Interviewer: An isoleucine on one of the target's strands sits among a cluster of hydrophobic binder side chains. The target is a phage tail assembly chaperone from Clostridioides mangenotii, or possibly one domain of it.

Its sequence is: MAELIKESIEVVEEELKDEQKVTKDQCKNIVDFLLKFDAKQLKTPKGTHKMYCANLGAELELEIKGVDPEKLDNIKMNAMEMKKGDVKNIRMFDMKAETIIASCDVFTNATYQTNFEVYTPEDLLKKLLRPGEIDELYAAINKLMGFDTEDEEDKVKEVKN

The starting design, an 81-residue minibinder, is: SQIEKEIRLALHLLRVVDDNPQWSLQDVIDMFQFYFGISVRTLLRKFQAVRAELGDDDPDLNEVIESLEEIQEEIERARRQ

Predicted starting complex, target first:
Amino acid sequence: MAELIKESIEVVEEELKDEQKVTKDQCKNIVDFLLKFDAKQLKTPKGTHKMYCANLGAELELEIKGVDPEKLDNIKMNAMEMKKGDVKNIRMFDMKAETIIASCDVFTNATYQTNFEVYTPEDLLKKLLRPGEIDELYAAINKLMGFDTEDEEDKVKEVKN
Amino acid sequence: SQIEKEIRLALHLLRVVDDNPQWSLQDVIDMFQFYFGISVRTLLRKFQAVRAELGDDDPDLNEVIESLEEIQEEIERARRQ
């Protein structure tokens, strides 16, 4: 499993290098191009997601951010149950909850946890969001991270109407 | 080699789906998107293209394609409702 994920990352990195070489007007060569960037110019995707929270009876405006690839790999491995070298189960709630918690700082806020009489980010998430709301927030985070979603096909259908 | 690893992963995940009939269709969609980074539709198209190039004598690839076709049909049915 980890080897497959690592190999996929290596392919993506090589493709990105090729695309950046096409942008010759910005730099004389790729080494000069990369040296003009610093860590402050690298952007983690960020966005805002508005959703109704039935347990609170209110609309929430949640700040979400892209999840670090290494963290995503850890979530993938932690959600997977193995037996005799085979994947036997995926802990689907853990997969979604850990992704949401990594993306949305609301649930790690200790003051909010104390206010709702819980002591972990996961327990706060369970207390505030119903299963359908968890699915909605999870989908918004995936869209922010650029995962290929069915929303692209919905946009095509909407235009035709 | 890389495509063989992907077929094997998909086969394992499909078996997990079969063992968890209580999962919603959304859970299945989300699992494949999480592990492959693409939609079920795109994954199906990718494997169909692989079969078109390599032939249809790999039973694991055939099983994965058939199972993904069934899932994609269910997705499209749900979207019409």

Designer: That residue is Ile90, part of a hydrophobic patch bordered by lysines and acidic residues. All the structures and outcomes here come from computation, with no experimental test behind them.

Interviewer: In the binder's second helix, Tyr35 lies against the target's Lys76, Met80 and Ile90 and hydrogen-bonds to the Lys76 backbone. Suppose we mutate tyrosine 35 to tryptophan. Is the binder poorer?

Designer: No, it is predicted to be about as good. Tryptophan loses Lys76 but still covers Met80 and Ile90, so the hydrogen bond seems dispensable. The starting design remains the parent sequence, on which each variant is built.

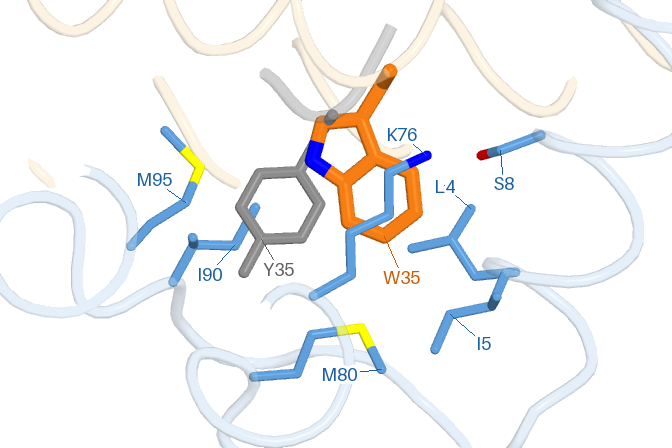
Tyrosine 35 to tryptophan near the target's Lys76, Met80 and Ile90, with the old side chain gray, the new one orange and target residues blue. Only one of the repeated predictions is pictured each time, with dashes for its possible hydrogen bonds; the text follows the consensus of the predictions, so the two can differ.

Interviewer: Leu13, in the binder's first helix, also touches the target's Ile90. Does leucine 13 to phenylalanine weaken or strengthen binding?

Designer: It greatly weakens predicted binding, leaving no reliable placement on the target. The ring may be too bulky for this spot. Leucine stays.

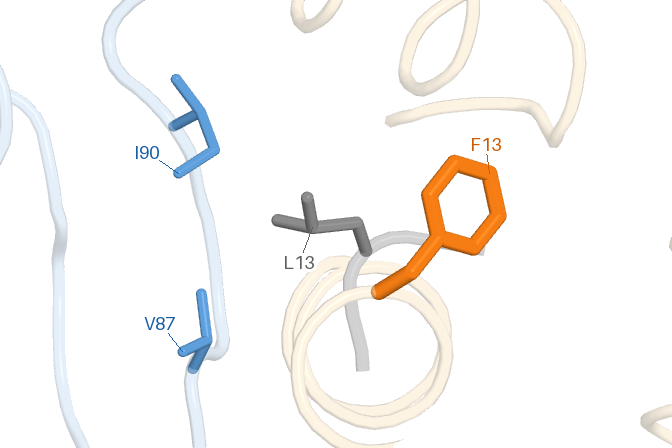
Leucine 13 to phenylalanine, overlaid on the parent's pose, beside the target's Val87 and Ile90.

Interviewer: The binder's Phe34 nestles against the target's Leu72, Ile75, Lys76 and Met95. Does phenylalanine 34 to methionine reduce binding?

Designer: No, modelled binding holds. Methionine loses Ile75, keeps the others and makes a backbone hydrogen bond to Lys76. A flexible hydrophobic chain can apparently replace the ring, but without an advantage it isn't adopted.

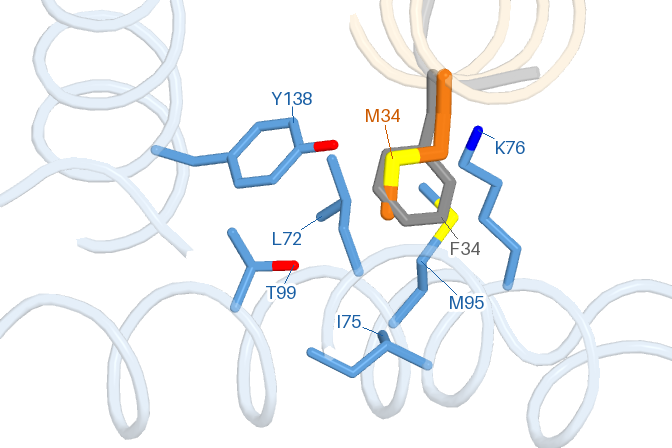
Phenylalanine 34 to methionine among the target's Leu72, Ile75, Lys76 and Met95.

Interviewer: In that same pocket, can phenylalanine 34 to tyrosine be regarded as beneficial?

Designer: No, the prediction is strongly detrimental, with no dependable binding arrangement. Since methionine is tolerated, the likely problem is the added hydroxyl, which needs room and is costly to bury in a greasy pocket. We keep phenylalanine.

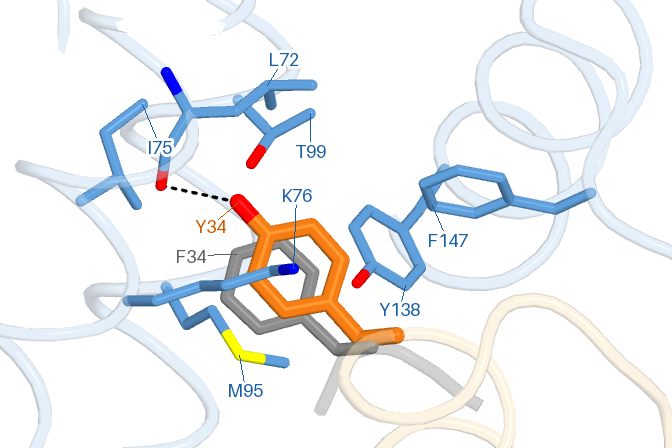
Phenylalanine 34 to tyrosine near the target's Leu72, Ile75, Met95 and Tyr138.

Interviewer: Leu9, in the binder's first helix, has no consistent target contact. Would leucine 9 to valine make a poorer binder?

Designer: No, expected binding is much the same. Valine also stays off the target, which probably explains why, despite small contact shifts elsewhere. The parent sequence stands.

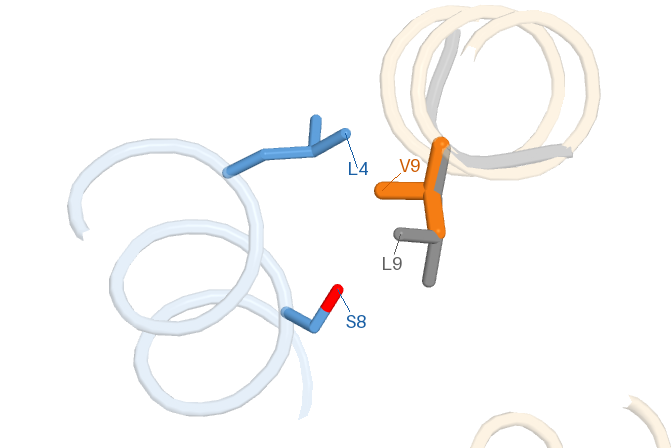
Leucine 9 to valine near the target's Leu4 and Ser8, with the old binder overlaid on the new pose.

Interviewer: The binder's loop residue Ser39 rests on the target's Asp148, with a hydrogen bond between their backbones. Does serine 39 to threonine weaken or strengthen binding?

Designer: Neither, in the model. Threonine still touches Asp148, but that hydrogen bond goes, as does one from the binder's Thr42. This edge seems forgiving, and serine stays.

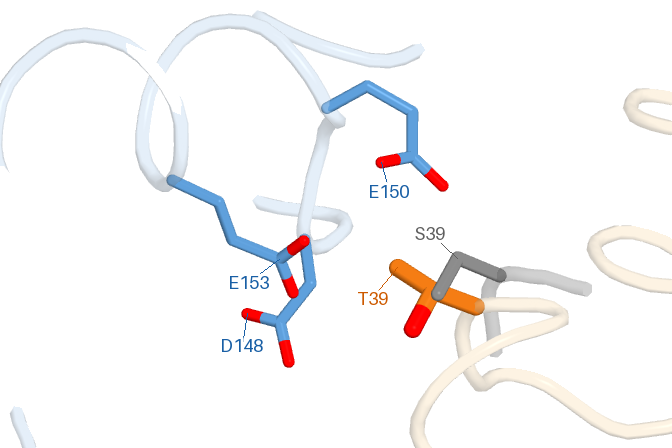
Serine 39 to threonine beside the target's Asp148, Glu150 and Glu153.

Interviewer: Gly37, in the same binder loop, only grazes the target's Phe147 and Asp148. Does glycine 37 to asparagine reduce binding?

Designer: No, computed binding holds. Asparagine brushes those residues and the target's Lys76, probably too lightly to matter. It isn't carried forward.

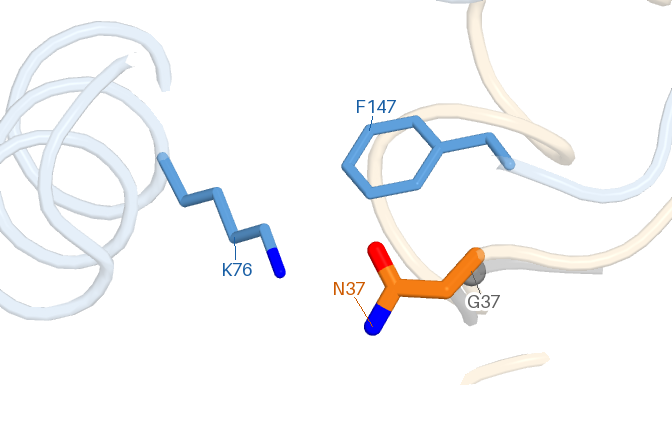
Glycine 37 to asparagine near the target's Lys76 and Phe147.

Interviewer: Back at the binder's Tyr35, over the target's Lys76, Met80 and Ile90, is tyrosine 35 to arginine beneficial?

Designer: No, it is predicted to be detrimental, and its placement becomes uncertain. Both aromatic residues suit this patch, whereas arginine presumably brings a positive charge onto a hydrophobic surface beside a lysine. Tyrosine remains.

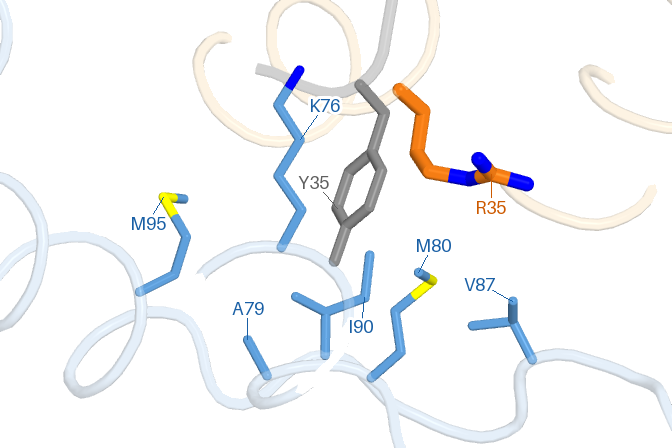
Tyrosine 35 to arginine near the target's Lys76, Met80, Ile90 and Met95.

Interviewer: His12, in the binder's first helix, leans on the target's Asp86 and Val87. Suppose we mutate histidine 12 to leucine. Is the binder poorer?

Designer: Yes, far poorer by prediction, with no trustworthy bound structure. A branched, wholly nonpolar side chain may fit badly beside the charged Asp86. The mutation is dropped.

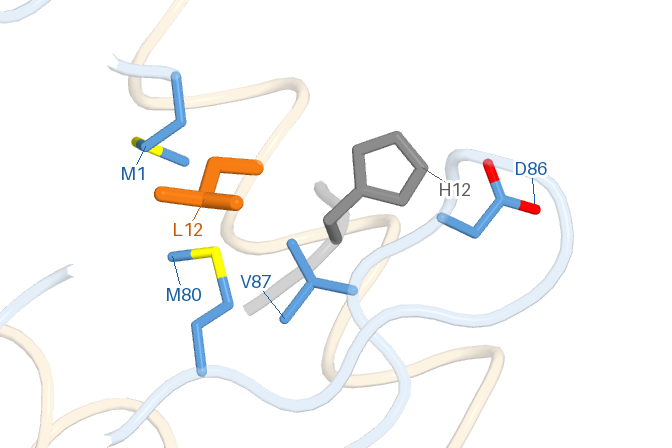
Histidine 12 to leucine, overlaid on the parent's pose, beside the target's Asp86 and Val87.

Interviewer: Arg79, in the binder's fourth helix, forms salt bridges with the target's Glu150 and Asp154. Does arginine 79 to tyrosine weaken or strengthen binding?

Designer: Neither; modelled binding is steady. Tyrosine lies against Glu150, and the binder's Arg41 picks up a salt bridge to it. Charge pairs here may be interchangeable or worth little. The parent sequence is unchanged.

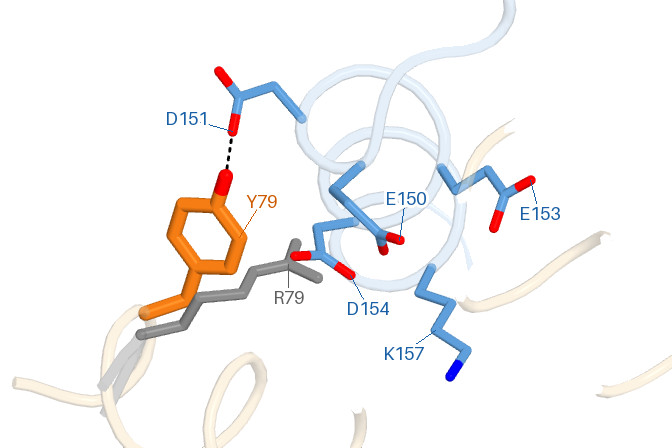
Arginine 79 to tyrosine near the target's Glu150 and Asp154.

Interviewer: Nearby, the binder's Ile75 hardly reaches the target's Glu150. Does isoleucine 75 to tyrosine reduce binding?

Designer: No, predicted binding holds. Tyrosine makes fuller contact with Glu150, but the binder's Arg79 loses its salt bridge there, and its Asn20 loses a hydrogen bond to the target's Asn89. Gains and losses may cancel, so isoleucine stays.

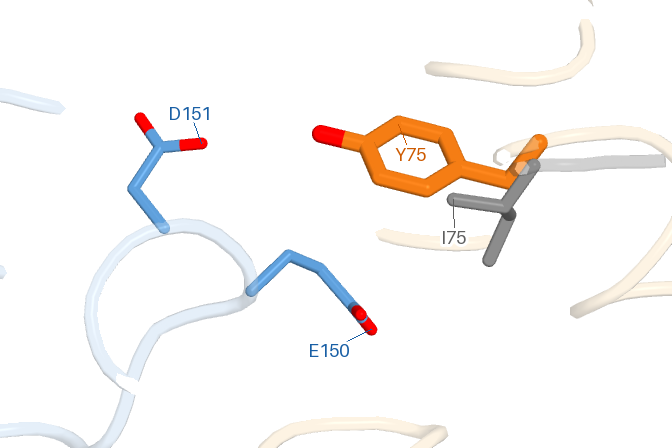
Isoleucine 75 to tyrosine beside the target's Glu150 and Asp151.

Interviewer: Returning to the binder's His12, against the target's Asp86 and Val87, can histidine 12 to serine be regarded as beneficial?

Designer: Yes, the predicted benefit is large. Serine touches only Val87, and the binder's Asp27 gains contact with the target's Met92. Taken with leucine, this suggests a tight, partly polar spot where a small polar residue lets the helix settle. This variant becomes the parent sequence.

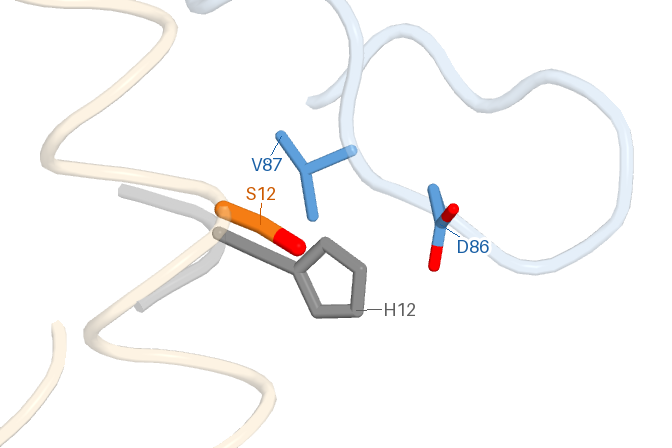
Histidine 12 to serine beside the target's Asp86 and Val87.

Interviewer: One helical turn along, the binder's Val16 now sits on the target's Lys88, Asn89 and Ile90. Would valine 16 to isoleucine make a poorer binder?

Designer: Yes, the model makes it poorer. Isoleucine trades Ile90 for the target's Val87, and the binder's Asn20 loses its hydrogen bond to Asn89. Even one extra carbon may disturb the fit against this strand. We keep valine.

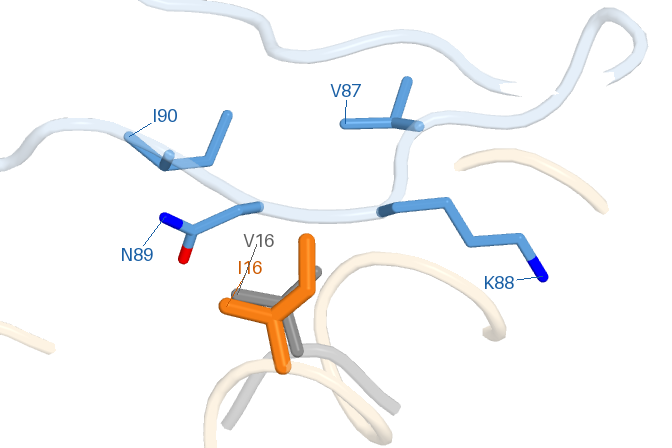
Valine 16 to isoleucine along the target's Val87, Lys88, Asn89 and Ile90.

Interviewer: Glu73, in the binder's fourth helix, makes no lasting target contact. Does glutamate 73 to alanine weaken or strengthen binding?

Designer: Neither, by prediction. Alanine is likewise out of contact, and the interface looks the same. Glutamate stays.

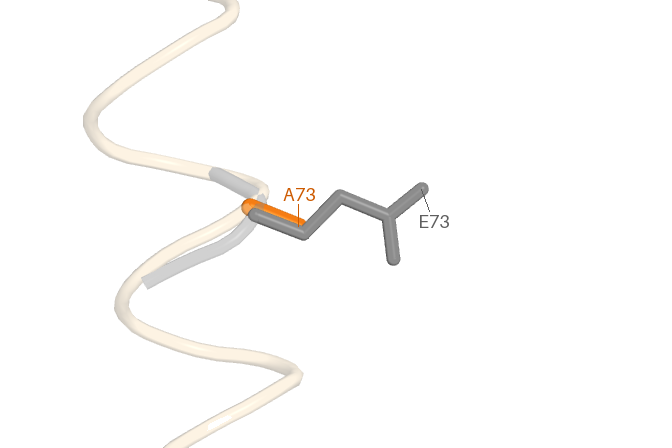
Glutamate 73 to alanine, with no target residue close enough to show.

Interviewer: Ser67, in that helix, also has no regular target contact. Does serine 67 to glycine reduce binding?

Designer: No, it increases predicted binding. Glycine stays clear of the target, while the binder's Ser39 and Arg41 lose contacts with the target's Glu150 and Asp154, respectively. The contacts don't explain the gain, and glycine usually destabilizes helices. This is the new parent sequence, still carrying Ser12.

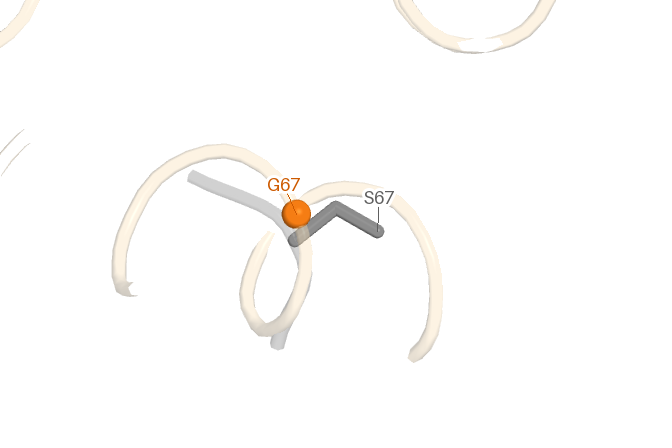
Serine 67 to glycine, with no target residue within drawing range.

Interviewer: The binder's Val16 still meets the target's Lys88, Asn89 and Ile90. Is valine 16 to phenylalanine beneficial?

Designer: No, it is computed to be highly detrimental. The ring keeps those neighbors and adds the target's Val87, but the binder's Leu13, Asn20 and Asp27 lose the target's Ile90, Asn89 and Met92, respectively. As with isoleucine, extra bulk probably pries the surfaces apart. Valine stays.

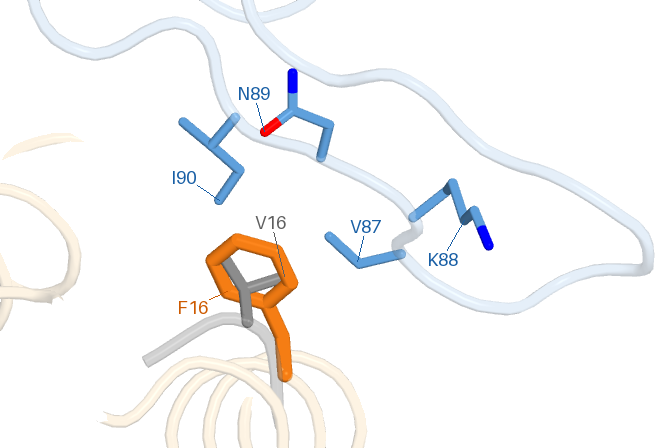
Valine 16 to phenylalanine along the target's Val87, Lys88, Asn89 and Ile90.

Interviewer: Which design comes out best?

Designer: The one combining histidine 12 to serine with serine 67 to glycine. Its interface is modelled with confidence, and it is predicted to bind far better than the start.

Its sequence is: SQIEKEIRLALSLLRVVDDNPQWSLQDVIDMFQFYFGISVRTLLRKFQAVRAELGDDDPDLNEVIEGLEEIQEEIERARRQ

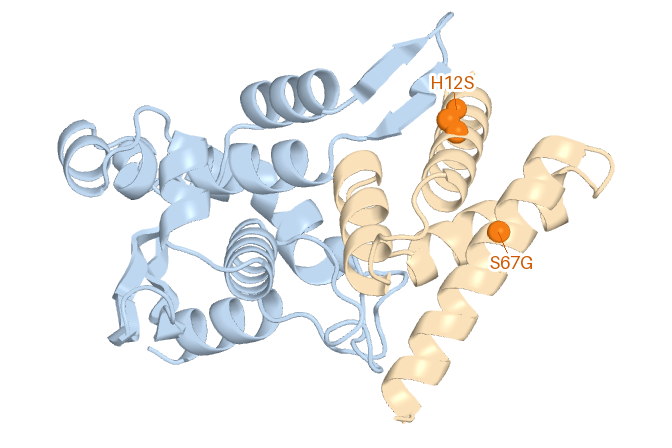
The final complex, with the target pale blue, the binder pale orange and the mutated side chains as orange spheres.

Interviewer: So what does this target want from a binder?

Designer: The predictions favor a close fit along the target's Val87 to Ile90, using small, polar serine at binder position 12, leucine at 13 and compact valine at 16. The target's hydrophobic patch suits phenylalanine or methionine at binder position 34 and an aromatic residue at 35. Salt bridges from the binder's Arg8 to the target's Asp86, and from its Asp27 and Asp30 to the target's Lys96, flank this core, though no variant mutates those residues. Glycine at binder position 67 is favored for unclear reasons, and changes facing the target's acidic stretch from Asp148 onward make little difference. On the binder, the predictions argue against leucine at 12, extra bulk at 13 or 16, a ring hydroxyl at 34 and a positive charge at 35.